# Mutating a nanobody against Haloferax TrkA

The binder covers a patch of the Haloferax potassium transporter protein TrkA where two helices run into loops beside a strand. This surface mixes acidic side chains with exposed backbone and a few hydrophobic residues.

Target sequence: MIHQPLVLGGEHAGRALAERLLEEYESVTFIDENEAVVAHAIERGIDARVAAFDEPQSLRTAWNADADAVIVVGRVDPTNLLLTQASRTTFDVDRITVLVNDPQNTDVFEDLGVEVICVTSLVTDMVVGSSAEPAEDARAGG

Starting nanobody (VHH): QVQLQESGGGLVQAGGSLRLSCAASGNIASLGLVGWYRQAPGKEREFVAAILSGGYTYYADSVKGRFTISRDNAKNTVYLQMNSLKPEDTAVYYCASRALRYWGQGTQVTVSS

In silico complex, binder last:
């Protein structure tokens, strides 16, 4: 059972996710590289910290040692991969969920044995799953 | 369910000091971030200061150097020490937690010139 999720990256989307998770969890930490995003999160009552994701010591300083789940939601897949690997190997977190921005990268993340959310696949499944006639199909084409 | 209660407000002359307290009905340390916010009549509520679960503190520019936030886990209380008070600090002060979902009822601070 997850007790303390840690959200990595995603700027204001990551902040909003952390805020939403506080409805379900008593403690949530948000880490992002953007100082202005972090300051905004703090002012909204979120435990937020700044770190440079490509600097291991910076990440270690910001890391919540009590985190038992990591959710990586950055917009850059190579960075998300780095954070996923660090979460597993450096910080020993077993429960990792990662956002994959380019579907071609999905297999790389799945090979790490983490939970993968592919944005393209998720949106496609929701659109294809709709049985209603889409409004875009009703518009006059050129 | 967590309840927050502010105390320590009052009337003070400019240049004076007050210490506000935020007492929690649960373990204050387990709330993560605890913050102070204030609202003057006719103005929007604004951020004042916050203390994070790791002890790190953050301050609005308007109070930096004059206000100090701290936590006393033994008393289950967060404090806001307000020094060098100005008439512009006059407001109802609130403590809040959990992404602004848990609020106290507020305590009035009035700074006379």
């Amino acid at each position: 059972m997850i007790h303390q999720p840690l959200v990595l990256g995603g700027e204001h989307a990551g902040r909003a996710l952390a805020e939403r998770l506080l409805e379900e969890y008593e403690s949530v930490t948000f880490i992002d590289e953007n100082e202005a995003v972090v300051a905004h999160a703090i002012e909204r009552g979120i435990d937020a910290r700044v770190a440079a994701f490509d600097e291991p010591q910076s990440l270690r300083t910001a890391w919540n040692a009590d985190a038992d789940a990591v959710i990586v939601v950055g917009r850059v897949d190579p960075t998300n991969l780095l954070l996923t690997q660090a979460s597993r190997t450096t910080f020993d977190v077993d429960r990792i969920t990662v956002l994959v921005n380019d579907p071609q990268n999905t297999d790389v993340f799945e090979d790490l044995g983490v939970e993968v959310i592919c944005v393209t696949s998720l949106v496609t499944d929701m659109v294809v799953g709709s049985s209603a006639e889409p409004a875009e199909d009703a518009r006059a084409g050129g | 369910q967590v309840q927050l209660q502010e105390s320590g407000g009052g009337l003070v002359q400019a240049g004076g000091s007050l210490r506000l307290s935020c007492a929690a009905s649960g373990n204050i340390a387990s709330l993560g971030l605890v913050g102070w916010y204030r609202q003057a009549p006719g103005k929007e509520r604004e951020f004042v200061a916050a203390i994070l679960s790791g002890g790190y503190t953050y301050y609005a520019d308007s109070v930096k150097g004059r206000f100090t936030i701290s936590r006393d886990n033994a008393k289950n209380t967060v404090y806001l020490q307000m020094n060098s008070l100005k008439p512009e600090d006059t407001a109802v002060y609130y403590c809040a937690s959990r992404a602004l979902r848990y609020w106290g009822q507020g305590t009035q601070v009035t700074v006379s010139s």

Numbering is sequential along each chain and follows no antibody scheme. All structures and outcomes here come from computation, and none is an experimental measurement.

At the start, binder L33 lies against target I42, G45, I46 and D47, while binder Y37 and F47 meet target E43. In CDR2, L52 and S53 reach target D47, and Y58 rests on target A39 and I42. CDR3 residues 98 to 101 span target E19, L22, E23, Y25, E26, R44 and G45. Each design is built on and compared with the baseline, the best sequence so far.

## S to T at position 30, R to H at position 98

Predicted binding improves, and this pair forms the new baseline. In CDR1, T30 packs against target E26, which serine only grazed. In CDR3, R98 hydrogen-bonded to the backbone of target L22 and Y25; H98 bonds to the backbone of E26 instead and keeps the packing on that residue. A closer fit around E26 may explain the gain, though this design cannot separate the two mutations.

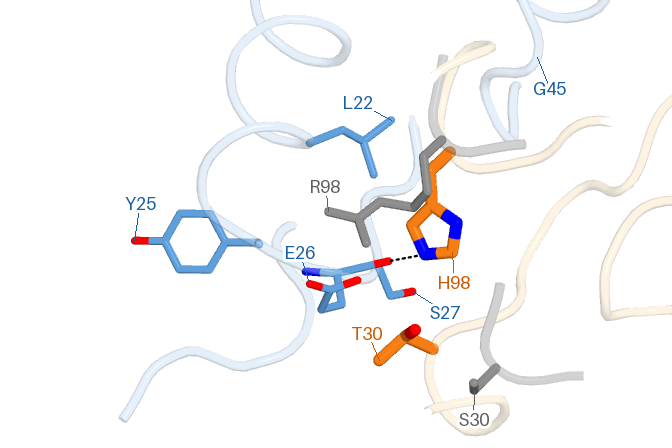
R to H at 98 and S to T at 30 near target L22, Y25 and E26, with old side chains gray, new ones orange and target residues blue. Only one of the repeated predictions is pictured each time, with dashes for its possible hydrogen bonds; the discussion ignores those that don't recur across predictions.

## A to Y at position 99, Y to V at position 102

This design scores far below the baseline, with no reliable binding pose. A99 in CDR3 makes a backbone-to-backbone hydrogen bond with target G45, whereas binder Y102 only brushes target E26. Such a bond needs the chains close together, so a tyrosine at 99 may be too bulky, although V102 could also contribute.

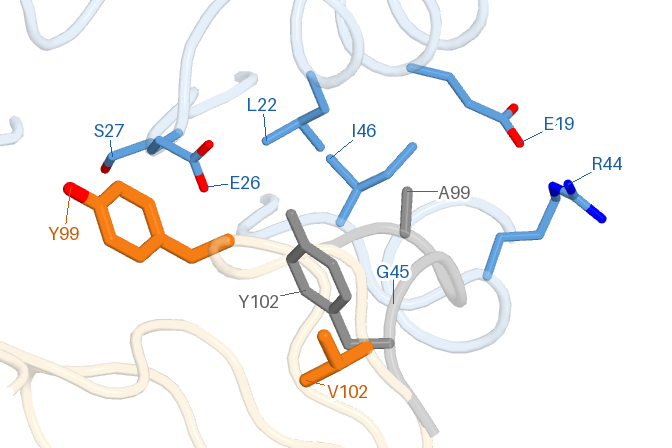
A to Y at 99 and Y to V at 102, overlaid on the earlier pose near target E19, E26 and G45.

## H to Y at position 98, L to I at position 100

Predicted binding falls sharply, and no dependable complex emerges. In the baseline, H98 holds target E26 and L100 lies against target R44. Tyrosine is longer than histidine, and isoleucine branches nearer the backbone than leucine, so either might disturb the fit of CDR3.

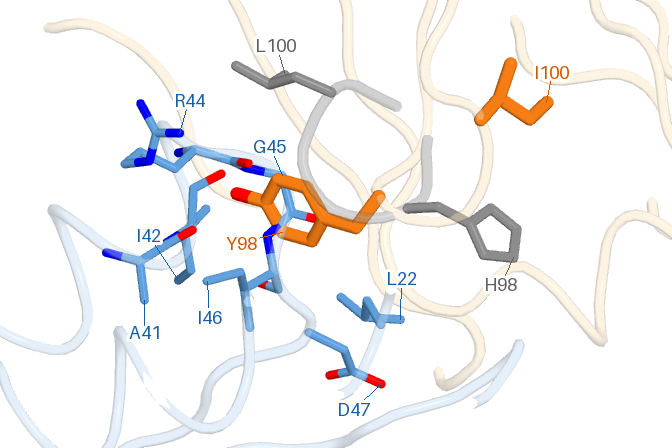
H to Y at 98 and L to I at 100, overlaid on the earlier pose near target L22, R44 and G45.

## Y to W at position 58, A to L at position 99

The pair is predicted to bind much worse, and its placement is uncertain. Both mutations add bulk at existing contacts: Y58 against target A39 and I42, and A99 at target G45. A second setback with a larger residue at 99 suggests limited room, but again another mutation accompanies it.

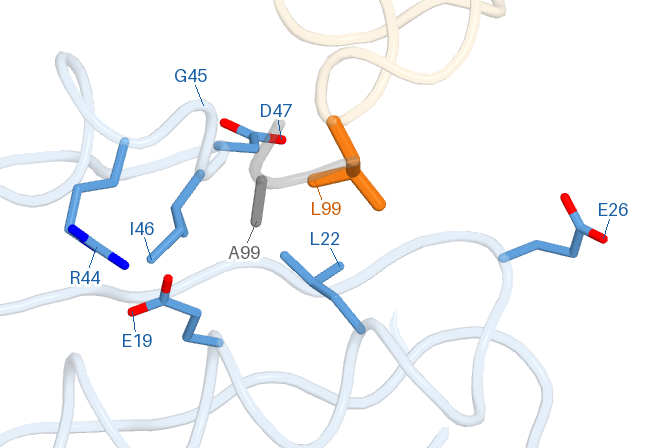
A to L at 99, with target E19, L22, R44 and G45 nearby.

## L to R at position 52

This mutation scores far below the baseline and leaves the pose unresolved. L52 in CDR2 makes only glancing contact with target D47, A48 and R49. An arginine could pair with D47 or be repelled by R49, and these slight contacts do not explain the loss.

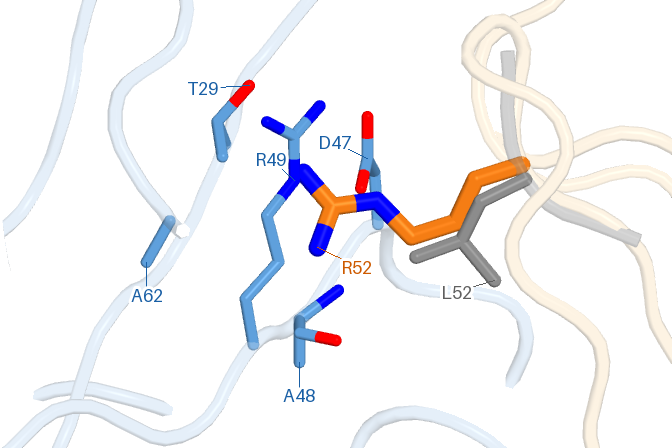
L to R at 52, overlaid on the earlier pose near target D47, A48 and R49.

## Y to I at position 56

The design is predicted to bind better, and I56 joins the baseline. Neither residue at this CDR2 position touches the target consistently, so contacts offer no explanation. An indirect effect on loop shape is possible.

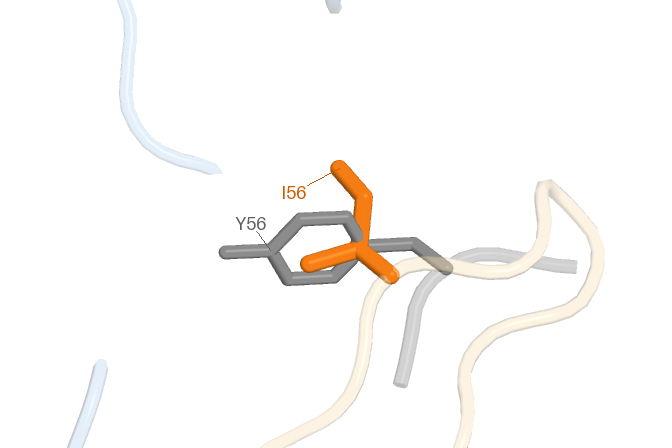
Y to I at 56, with no target residue close enough to draw.

## A to F at position 50, Y to D at position 58

Predicted binding is greatly reduced, with no trustworthy pose. Both CDR2 positions face target I42, which A50 skims and Y58 packs against. Phenylalanine may crowd that spot, while aspartate replaces a broad ring with a short, charged group poorly suited to a hydrophobic partner.

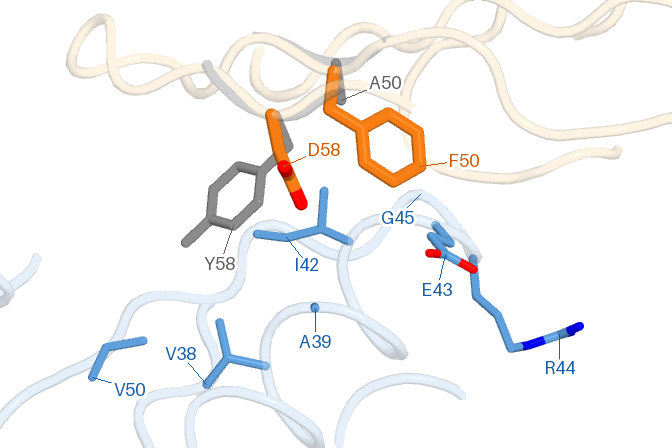
Y to D at 58 and A to F at 50, overlaid on the earlier pose near target A39, I42 and E43.

## V to I at position 34, S to R at position 53

This design scores above the baseline and replaces it. S53 was only just touching target D47 and R49. R53 forms a salt bridge with D47, hydrogen-bonds to target T29 and packs on target N64. Its backbone also bonds to R49, although the two positive charges sit close together.

Elsewhere, binder Y58 gains contact with target A39, and binder T30 loses its packing on E26. Position 34 in CDR1 has no stable target contact before or after, so the arginine is the likelier, though unproven, source of the gain.

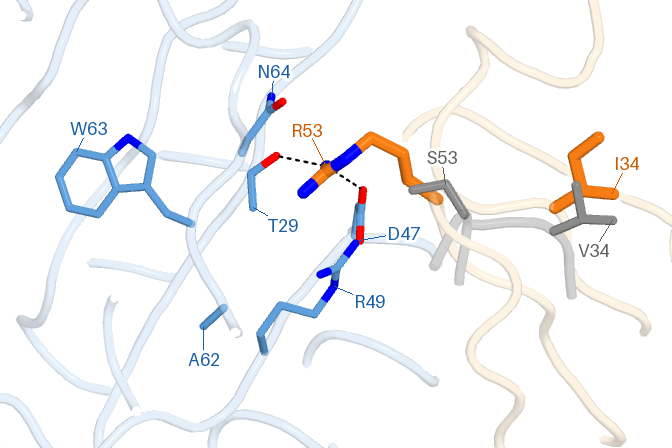
S to R at 53 and V to I at 34, with target T29, D47, R49 and N64.

## N to M at position 27, L to R at position 52, R to S at position 53, G to D at position 55

Predicted binding is improved, and all four mutations carry forward. The salt bridge to target D47 passes from position 53 to R52, which also packs along target R49 despite their like charges. The leucine's packing on target I42 goes, as does the contact of binder Y58 with target A39, and S53 only grazes R49. Positions 27 and 55 make no lasting target contact in either form.

Arginine at 52 scored far lower when tried alone, also beside S53. The binder now differs from that design at 27, 34, 55 and 56, so these residues may help CDR2 present the arginine. A mutation's value can depend on its background.

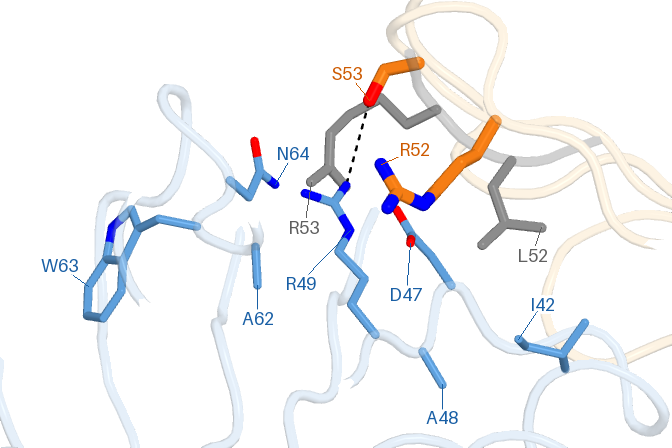
R to S at 53 and L to R at 52, near target I42, D47 and R49.

## T to S at position 30, R to S at position 52, H to R at position 98, R to Y at position 101

Together these are predicted to bind far worse. S52 gives up the salt bridge to target D47, S30 loses a faint touch on target E26 and S27, and R98 bonds to the backbone of target L22 and Y25 instead of E26. Like the arginine before it, Y101 packs on target E23, and it adds hydrogen bonds to E23 and the E19 backbone. Binder R98, A99 and Y101 all gain packing on L22, and binder S53 bonds to D47.

The new contacts do not compensate, perhaps because positive charge is removed beside both D47 and E23.

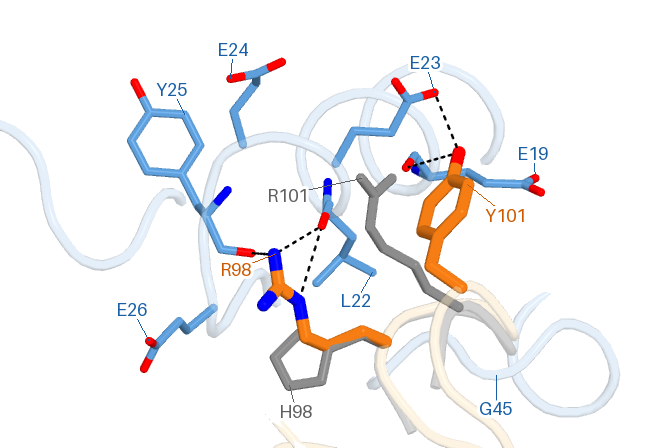
H to R at 98 and R to Y at 101, near target E19, L22, E23 and E26.

## L to N at position 33, R to G at position 101

The design falls far below the baseline, and its pose cannot be trusted. L33 in CDR1 covers the target stretch from I42 to D47, and R101 lies against target E23. Asparagine makes the first contact polar, and glycine removes the second side chain while loosening CDR3. Either could be costly.

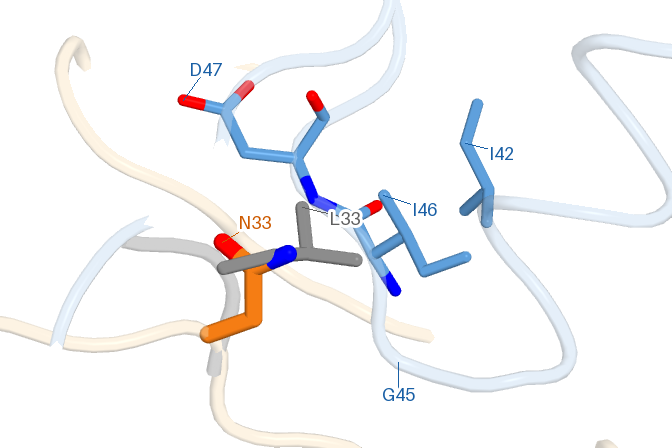
L to N at 33, facing target I42, G45, I46 and D47.

## Y to I at position 58

This single mutation greatly reduces predicted binding. I58 still packs on target I42, and binder S53 even gains a hydrogen bond to target R49, so the contacts alone do not account for the drop. Hydrophobicity appears insufficient here; the shape of tyrosine or its hydroxyl may matter.

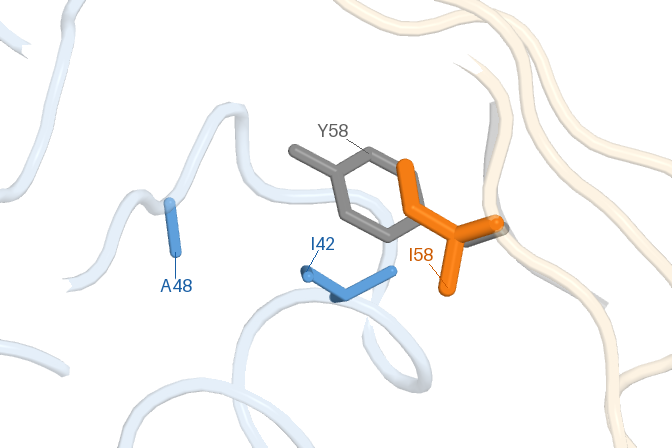
Y to I at 58, beside target I42 and A48.

## H to R at position 98

Restoring arginine is predicted to weaken binding. It still packs on target E26, but trades the hydrogen bond to that residue's backbone for bonds to the backbone of target L22 and Y25. Made alone, this mutation shows that the predictions prefer histidine in this background, possibly because its compact ring fits the loop better.

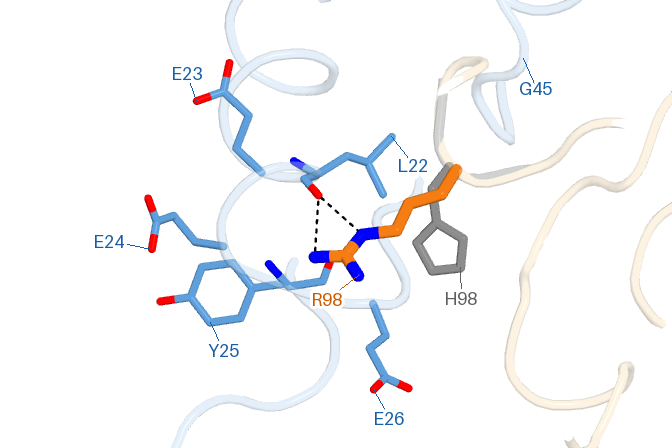
H to R at 98, near target L22, Y25 and E26.

## L to H at position 33, Y to W at position 58

The pair scores well below the baseline, a large loss. H33 hydrogen-bonds to the backbone of target I42 and stays against G45 and I46, but loses leucine's packing on I42 and D47. W58 packs on I42 as tyrosine did. The reduced coverage at 33 is a plausible cause, though the larger ring at 58 may share responsibility.

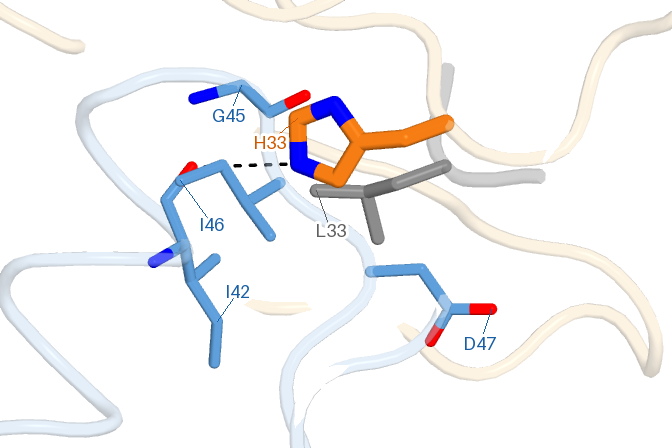
L to H at 33, facing target I42, G45, I46 and D47.

## L to W at position 33, R to N at position 52, Y to N at position 58, L to I at position 100

Predicted binding is much poorer, and the binder finds no convincing pose. The mutations alter the packing of L33 and Y58 around target I42 and of L100 on target R44, and remove the charge that pairs with target D47. With so much changed, no single cause can be assigned.

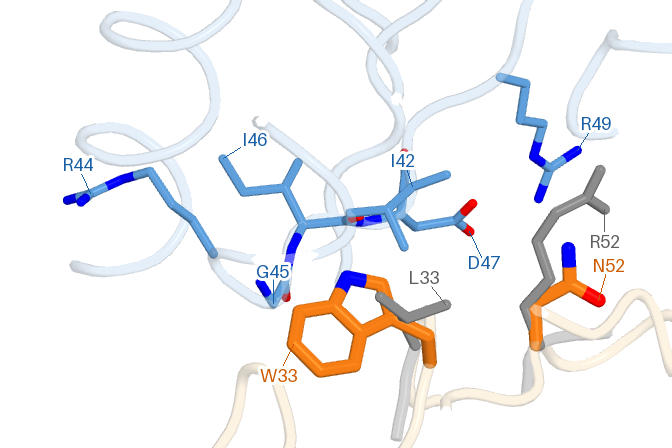
L to W at 33 and R to N at 52, overlaid on the earlier pose near target I42, D47 and R49.

## What this target asks of a binder

The best design carries M27, T30, I34, R52, D55, I56 and H98. It is predicted to bind far better than the starting nanobody, with a confidently modelled interface.

Final sequence: QVQLQESGGGLVQAGGSLRLSCAASGMIATLGLIGWYRQAPGKEREFVAAIRSGDITYYADSVKGRFTISRDNAKNTVYLQMNSLKPEDTAVYYCASHALRYWGQGTQVTVSS

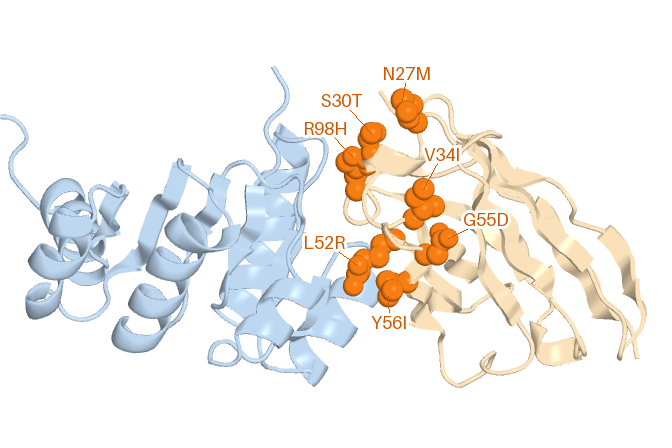
The final complex, with the target pale blue, the binder pale orange and side chains that differ from the start as orange spheres.

The predictions favor leucine at binder position 33 and tyrosine at 58 around target I42, with framework Y37 bonding to the backbone of target E43 and G45 and framework F47 resting on E43. They also favor a CDR2 arginine paired with target D47, at 53 or, in a suitable background, at 52. Isoleucine at 56 helps without a steady contact.

In CDR3, the favored arrangement is histidine at 98 on target E26, a small alanine at 99 against target E19 and G45, leucine at 100 on target R44, and arginine at 101 on target E23. The evidence for 33 and 99 to 101 comes only from combined mutations.

The predictions argue against replacing Y58, adding bulk at 99, putting polar or oversized residues at 33, and giving up the D47 salt bridge, even in exchange for extra hydrogen bonds.